Substitutions in an antibody Fv designed against DicA

Our target is the HTH-type transcriptional regulator DicA from Streptococcus, or possibly one domain of it: MSAFASHLRQLRKDRGAKKEDIATYLGITPSYYNKFEAGARTPSLEVLVKLKTYFNCSLDELVASEEESTLVDRQLVVSYRDLCDMGFNERLAHGLIKEVYDSYQAEAIPKASLDKKVKFVYKKDVVALCNKLKEQLEEK

We start from this antibody Fv, numbered sequentially along each of its heavy and light chains: VH: QVQLQESGPGLVKPSQTLSLTCSFSGFSINAVLSSVGWIRQPSGKGLEWLAHIAWPDGKNYNPSLKSRLTISKDTSKNQVSLKITSVTAADTAVYFCAHRDFTEEDKDYWGQGTLVTVSS VL: DIQMTQSTSSLSASVGDRVTITCRASQSISNYLNWYQQKPGKAVKLLIYYASSLQSGVPSRFSGSGSGTDYTLTISSLQQEDFATYFCQQSYDGLRTFGQGTKLEIK

Backbone model:
């Protein structure tokens, strides 16, 4: 039902963990834990922090967006921080991410997002924008 | 295929400037989402990142060494250069250049390294 | 500045062993962590990027895990060609900081 409940179930299955093991870690009954995976209850912040630790992931990864965003291969996307890590000027990196990200919303294109708080854009779209900028510079 | 080769003086006297050149083929230094960087390894020790350069002219430097480092590119020669001023024996190391391609392939290529010894 | 610590400098193991190598950051680095392999006479090779993503062409016996400050590289069944030095490296702050390395030797 909820994106969180489905994602939590998938995280548990991917780790090969049993519901009982997670419930013991959280200090609750397996029956109460199952309500989280069924979407019948929303975990408290305290429980979410424990789940984040148990699954060894970020809180944002744990609570995955309920929007129609898709999980994408990390190799296909870049963030502002990725561009800065490559040596892009901060103003340029911010402008590239903003321009491409805003174009997704204007075109009703599905967002590339691994995390609600961090804007990810497809590498191909950054490359296309940069190549267009290169062409404009060469014309002058 | 992508290839990188470091060249340098081999031996440098203390207080002089060390100049290193990375010559490469199989990619352009002006390719988007790619970079060329320098890493060194003193004998029997770990890897230490020095600097990298990416399109259009983005540069990052190891902050502990930044005042002594200059990275630059020469697009017409397919070369990236690093200068290290005021060298001491602590700068004796094998110097590597490396290319990181952050496109969909996310590939990483290193040269074989060149030994530089700082000695009187 | 972010410091990277590999607490074990040398580790002995036999072919077929399961091996884990650990790396700790001085602050959270949000999975901006790579693992590299260095063999004498060979180019340095990227194995794992973004903490757990396997580089193309790297055998599936290599895996990465961890988050926040604590990260691990695991080799599920050690092969003869896996004896090498392994470095972690963070890229969270726009810089690159390597751990000191863990040398994996034949027992």

Nothing here is measured in a lab: every structure is a prediction, and every outcome is a computer model's judgment of the interface.

We begin with heavy F102Q, which trades an aromatic ring in CDR-H3 for a polar amide. The model cannot place the starting antibody on the target with confidence, so we cannot say what Phe102 touches. By the score, the substitution makes essentially no difference. The new glutamine lies against target Met86, and its backbone forms a hydrogen bond with target Lys123, but these contacts apparently are not enough to matter. The starting design remains our reference, meaning the best design so far, from which each variant is made and against which it is judged.

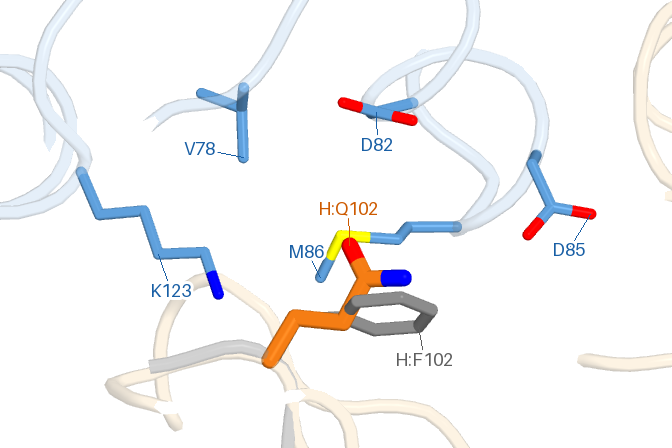
Heavy F102Q is shown with the old side chain in gray, the new one in orange, and target Val78, Asp82, Asp85, Met86 and Lys123 in blue. Here and below, any dashes link polar atoms that lie close in one sampled model; a bond that most other predictions lack is treated as absent in the text.

Now take heavy N30Y + W55F + N60T + D106L, which alters all three heavy-chain loops. Again, we have no reliable contacts for the old residues. This combination is predicted to boost binding, and it becomes the reference. Heavy Tyr30 rests against target Lys134 and also hydrogen-bonds to it through its own backbone. Heavy Phe55 settles among target Phe88, Cys130 and Lys134. Heavy Thr60 only grazes target Gly87, and heavy Leu106 makes no consistent contact. The two rings plausibly suit this nonpolar patch, which includes the hydrocarbon stem of the lysine, but the substitutions arrive together and none can take the credit alone.

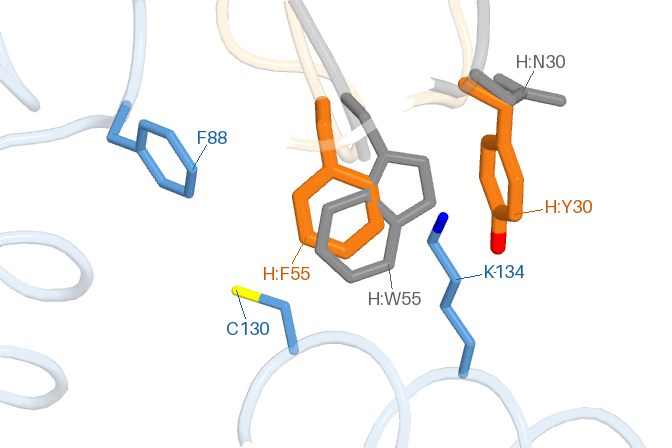
Heavy W55F and N30Y appear beside target Phe88, Cys130 and Lys134, with the earlier binder superimposed on the variant's pose.

On the light chain, Y49W enlarges a framework residue that only brushes target Arg74 and Gln75. The variant is superior by the score, so we carry Trp49 forward in the reference. The tryptophan now packs properly against both target residues. The likely reason is reach: its double ring can span a gap that tyrosine leaves, and it offers a broad face for long polar side chains to lie on.

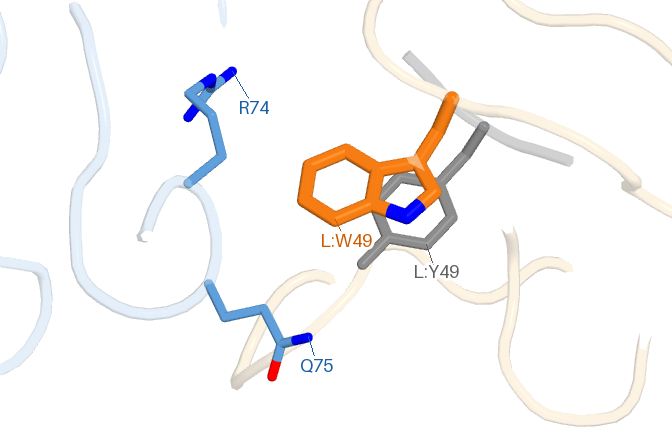
Light Y49W is shown next to target Arg74 and Gln75.

Consider light Y32E, in CDR-L1. Here the tyrosine hydrogen-bonds to target Ser79 and leans on target Arg81. The substitution is expected to hurt badly, and the model no longer finds a convincing arrangement for the complex. Glutamate could in principle pair with the arginine, but it probably cannot replace a ring that both supplies a packing surface and holds a hydroxyl in place. We keep the tyrosine.

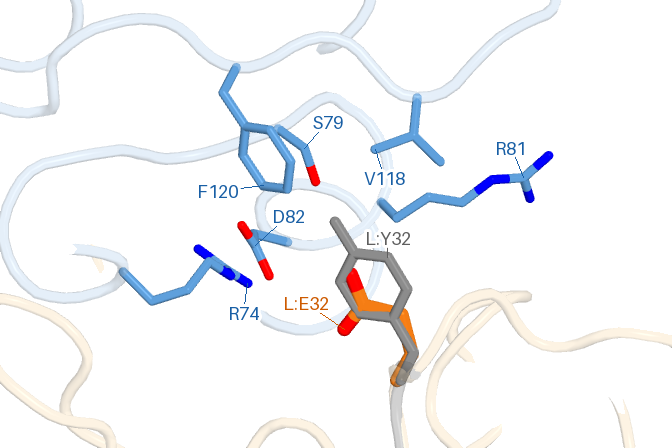
Light Y32E is overlaid on the reference pose, near target Ser79, Arg81, Asp82 and Val118.

Light Y92D puts an acid in CDR-L3, where Tyr92 lies along target Arg81 and hydrogen-bonds to it through both backbone and side chain. By the model, this variant is less likely to bind, and we set it aside. Asp92 keeps the backbone bond and forms a salt bridge with the arginine. Nearby, light Ser91 gains a hydrogen bond to target Asp85, while heavy His52 loses its bond to that residue's backbone. It seems that a salt bridge, which requires both charges to give up some water, does not repay the lost ring packing and the shifted bonds.

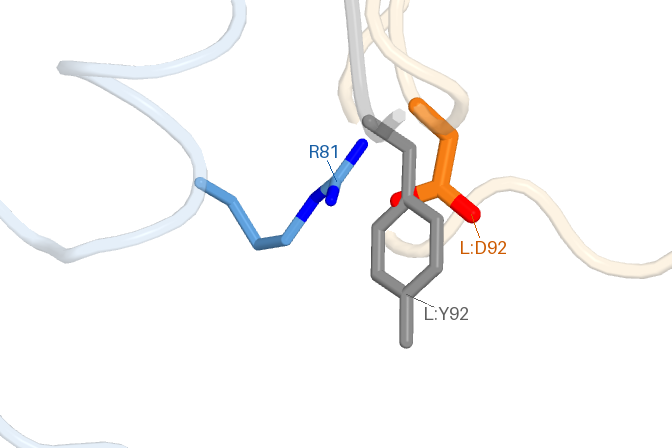
Light Y92D is drawn with target Arg81.

Back in CDR-H2, heavy P56F replaces a proline that sits against target Leu92. It is predicted to be harmless but no improvement, so the reference stands. Phe56 keeps the leucine contact and also reaches target Phe88 and Cys130, yet its neighbor, heavy Phe55, lets go of those same residues. One ring appears simply to take over the other's job, which is why we should check the neighbors whenever a residue gains contacts.

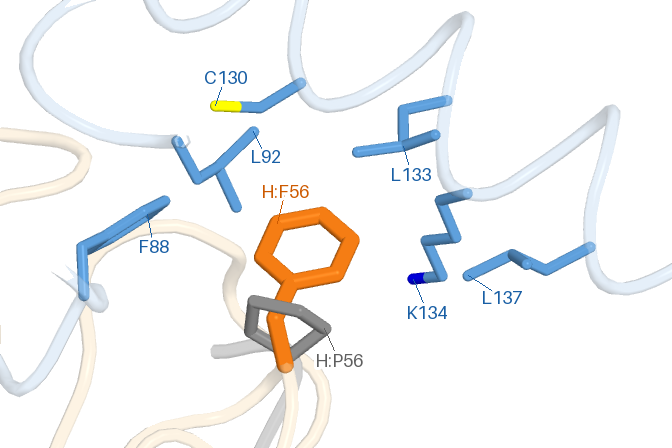
Heavy P56F is shown among target residues including Phe88, Leu92, Cys130 and Lys134.

Our next variant is heavy A31Q + S34N + P56L + R100V. In the reference, Ala31 skims target Lys134, Ser34 skims target Met86, and Pro56 meets target Leu92. Arg100 forms a salt bridge with target Asp85 and packs against target Met86. The set is predicted to diminish binding sharply, and none of it is kept.

Heavy Gln31 has no stable partner, Asn34 is as marginal as the serine, and Leu56 only just reaches target Leu92 and Leu137. Heavy Val100 still contacts the methionine, and light Arg96 now presses against target Asp85, but the heavy chain's salt bridge is gone. That loss is a reasonable suspect, although we cannot separate it from the other changes.

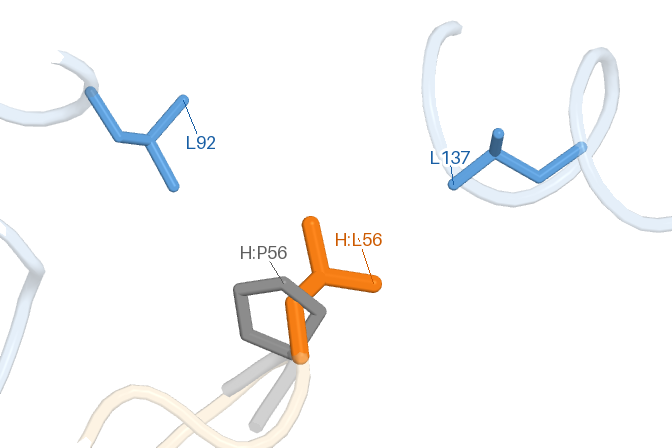
Heavy P56L appears with target Leu92 and Leu137.

What about heavy T60Y, at a CDR-H2 position that has only a glancing contact with target Gly87? The variant comes out about level with the reference by the score, and threonine stays. Tyr60 spreads over target Cys84, Gly87, Phe88 and Glu90 and hydrogen-bonds to the Phe88 backbone. Heavy His52 also gains a bond to the backbone of target Cys84. The contacts do not explain why all this brings no predicted benefit.

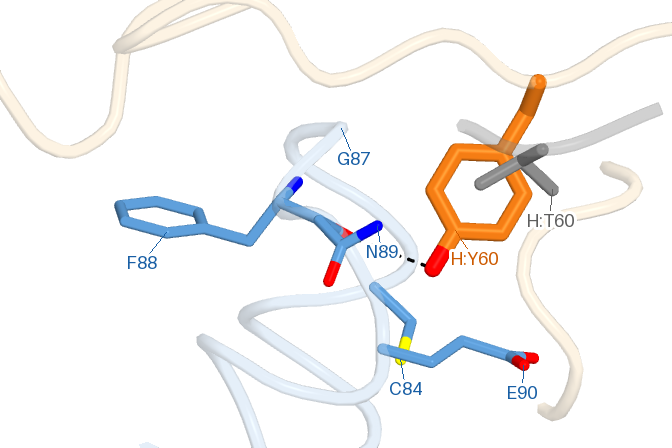
Heavy T60Y is drawn beside target Cys84, Gly87, Phe88, Asn89 and Glu90.

Now we change both chains, with heavy L33W + heavy F55L + heavy F102R + light Y32N. Heavy Leu33 touches target Lys123 and Val127, and heavy Phe55 covers target Phe88, Cys130 and Lys134. Heavy Phe102 nestles among target Val78, Asp82, Met86 and Lys123, with a backbone bond to that lysine. Light Tyr32 holds target Ser79 and Arg81. The result is far inferior by the score, leaving the reference unchanged.

Heavy Trp33 finds a wider surface, adding target Val78, Leu83 and Val126, but heavy Leu55 has no lasting contact and light Asn32 has only faint ones. Heavy Arg102 forms a salt bridge with target Asp82 and bonds to the backbone of target Val77, while bringing its positive charge close to target Arg74 and Lys123. Heavy Tyr30 loses its backbone bond, and heavy Val32 comes away from target Val127 and Cys130. Charge repulsion and lost aromatic packing may both contribute.

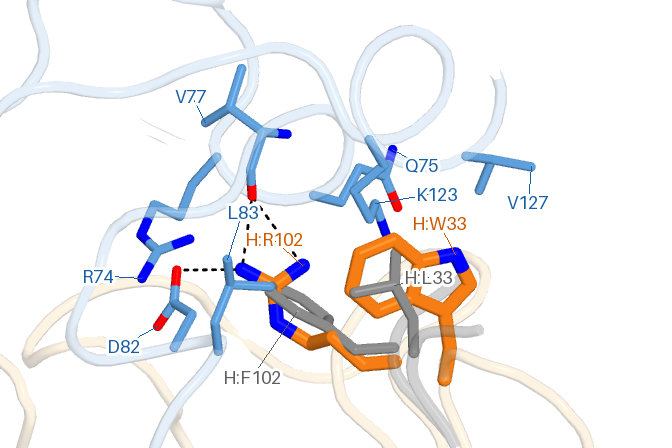
Heavy F102R and L33W are shown with target residues including Arg74, Val77, Asp82, Leu83, Lys123 and Val127.

Heavy S35A removes the hydroxyl from a CDR-H1 serine that lies against target Met86. This is predicted to be very harmful, so the serine is retained. Alanine still touches the methionine, and the differences turn up elsewhere. Heavy His52 loses its bond to the target Asp85 backbone, heavy Pro56 leaves target Leu92, and heavy Phe102 exchanges target Asp82 for Gln75. Heavy Leu33 picks up target Phe88, and the backbone of heavy Leu106 bonds to target Gln75. Such scattered changes suggest that the serine helps position the loops, though its own target contact cannot account for the effect.

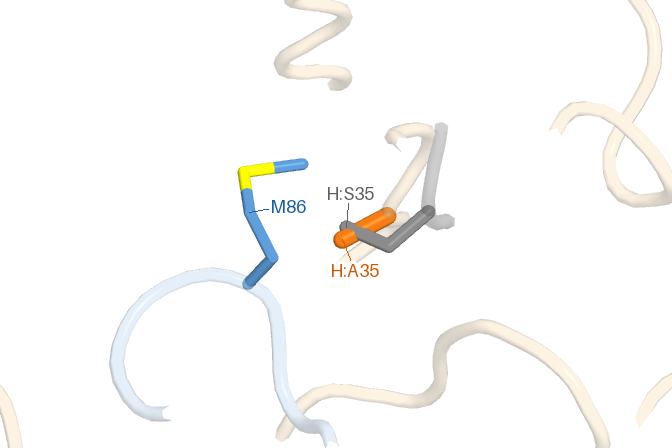
Heavy S35A is seen next to target Met86.

In heavy H52Q, we replace the CDR-H2 histidine that hydrogen-bonds to the backbone of target Asp85. The substitution is expected to hurt, and we do not adopt it. Glutamine bonds to the same backbone, so the contacts offer no clear explanation. Perhaps the rigid ring presents that bond at less cost than a flexible side chain does.

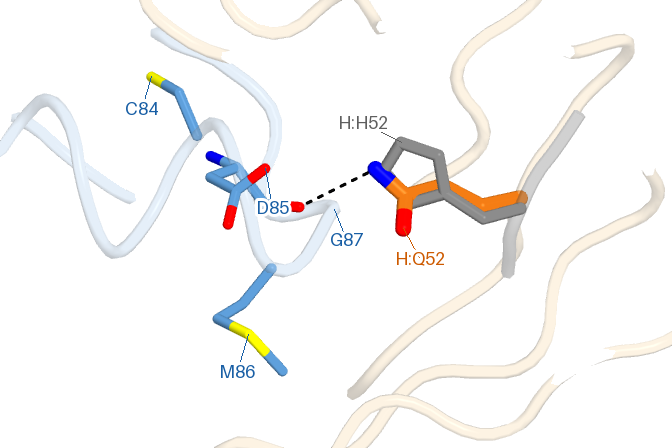
Heavy H52Q appears alongside target Cys84, Asp85, Met86 and Gly87.

Here is another combination, heavy Y30N + heavy S35V + heavy F102Y + light S91D. Heavy Tyr30 engages target Lys134, heavy Ser35 touches target Met86, and heavy Phe102 occupies its site among target Val78, Asp82, Met86 and Lys123. Light Ser91 sits against target Asp85. By the model, this variant is much less likely to bind, and it is dropped. With no trustworthy pose, we can only reason from the reference: light Asp91 would put one acid beside another, and heavy position 35 again loses its hydroxyl. Either could matter, as could the other two substitutions.

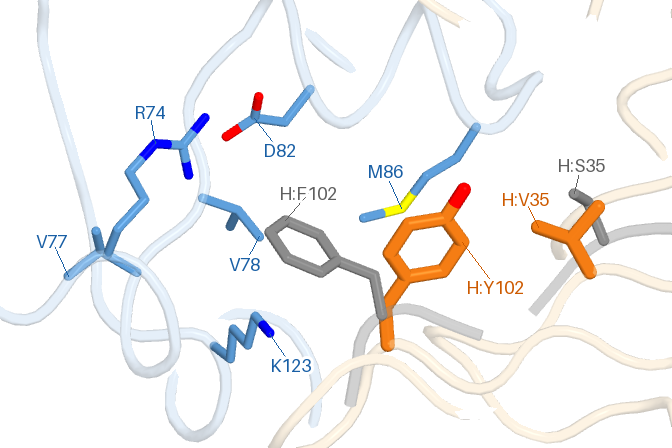
Heavy F102Y and S35V are drawn with target Arg74, Val77, Val78, Asp82, Met86 and Lys123.

We turn to heavy A54M + heavy R100W + light Y32S + light Y50D. Heavy Ala54 rests on target Gly87, and heavy Arg100 pairs with target Asp85 while touching Met86. Light Tyr32 contacts target Ser79 and Arg81, and light Tyr50 lies against target Arg74. Together these substitutions are predicted to diminish binding greatly, and the reference holds. The model cannot settle on a placement, so there are no new contacts to read. Heavy Arg100 and light Tyr32 are also replaced in earlier unfavorable variants, which makes their loss a plausible cause, without clearing the other changes.

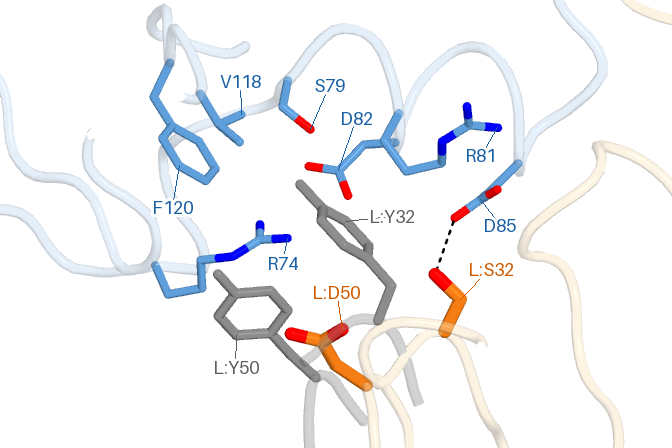
Light Y32S and Y50D are shown near target residues including Arg74, Ser79, Arg81, Asp82 and Asp85.

Heavy V32K introduces a charge into CDR-H1, where the valine packs against target Val127 and Cys130. The variant is inferior by the score, so valine stays. Lys32 preserves both contacts and adds a hydrogen bond to target Asn131, but its charge ends up near target Lys134. Heavy Tyr30 loses its backbone bond to that lysine, and heavy Phe55 loses its packing there. Repulsion probably disturbs a target residue that both rings use.

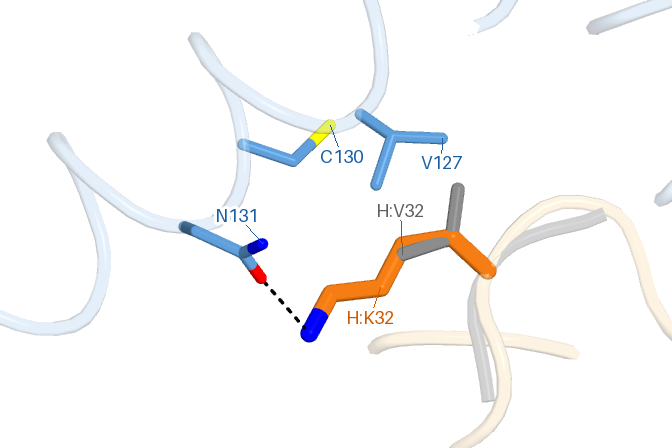
Heavy V32K appears with target Val127, Cys130 and Asn131, with the earlier binder superimposed on the variant's pose.

Heavy A54G takes away the methyl group that CDR-H2 places against target Gly87. It is predicted to be helpful, and this variant becomes the reference. Gly54 itself makes only light contact with target Met86 and Gly87, while heavy His52 gains a hydrogen bond to the backbone of target Cys84. That bond also appears with heavy T60Y, to no advantage, so it is unlikely to be the whole story. A smaller, more flexible residue may let the loop fit more comfortably against the target backbone.

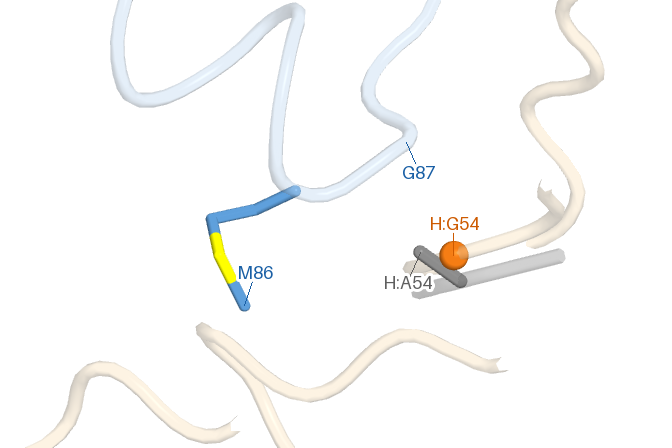
Heavy A54G is shown beside target Met86 and Gly87.

That brings us to the best design overall, which carries heavy N30Y + A54G + W55F + N60T + D106L together with light Y49W. By the model, it is far more likely to bind than the starting antibody, and its interface is predicted with confidence. Its sequence is: VH: QVQLQESGPGLVKPSQTLSLTCSFSGFSIYAVLSSVGWIRQPSGKGLEWLAHIGFPDGKTYNPSLKSRLTISKDTSKNQVSLKITSVTAADTAVYFCAHRDFTEELKDYWGQGTLVTVSS VL: DIQMTQSTSSLSASVGDRVTITCRASQSISNYLNWYQQKPGKAVKLLIWYASSLQSGVPSRFSGSGSGTDYTLTISSLQQEDFATYFCQQSYDGLRTFGQGTKLEIK

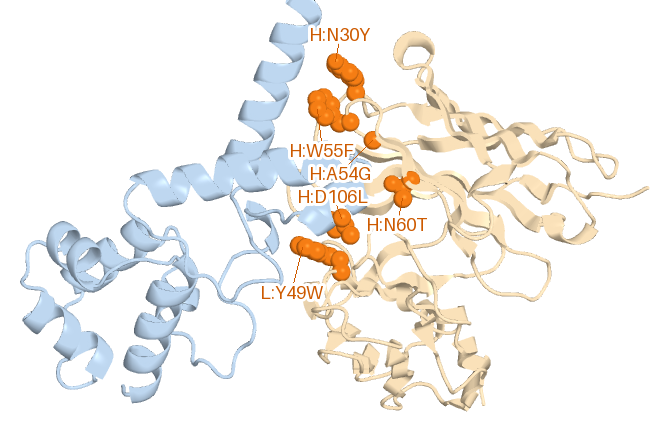
The whole final complex is shown with the target in pale blue, the binder in pale orange, and the side chains that differ from the start as orange spheres.

So what does this target want from a binder? Around target Cys84 to Gly87, the predictions favor a close, largely polar fit. Heavy Arg100 and light Arg96 supply positive partners for target Asp85, and heavy His52 bonds to the target backbone. Serine is preferred to alanine at heavy 35, and glycine to alanine at heavy 54.

On either side, they favor aromatic and nonpolar side chains. Light Trp49 and Tyr50 lie against target Arg74, and light Tyr32 and Tyr92 against target Arg81. Heavy Leu33 and Phe102 cover target Val78 and Lys123, while heavy Tyr30, Val32 and Phe55 share the patch formed by target Phe88, Val127, Cys130 and Lys134. Among these, single substitutions support light 32, 49 and 92 and heavy 32, and the rest we infer from modelled contacts and combined changes.

The predictions argue against swapping the tyrosines around target Arg81 for acids, against placing a positive charge near target Lys134, and, less certainly, against placing one near target Arg74 and Lys123. Extra rings at heavy 56 and 60 are tolerated but bring no expected gain, so added contact is no reason in itself to keep a substitution.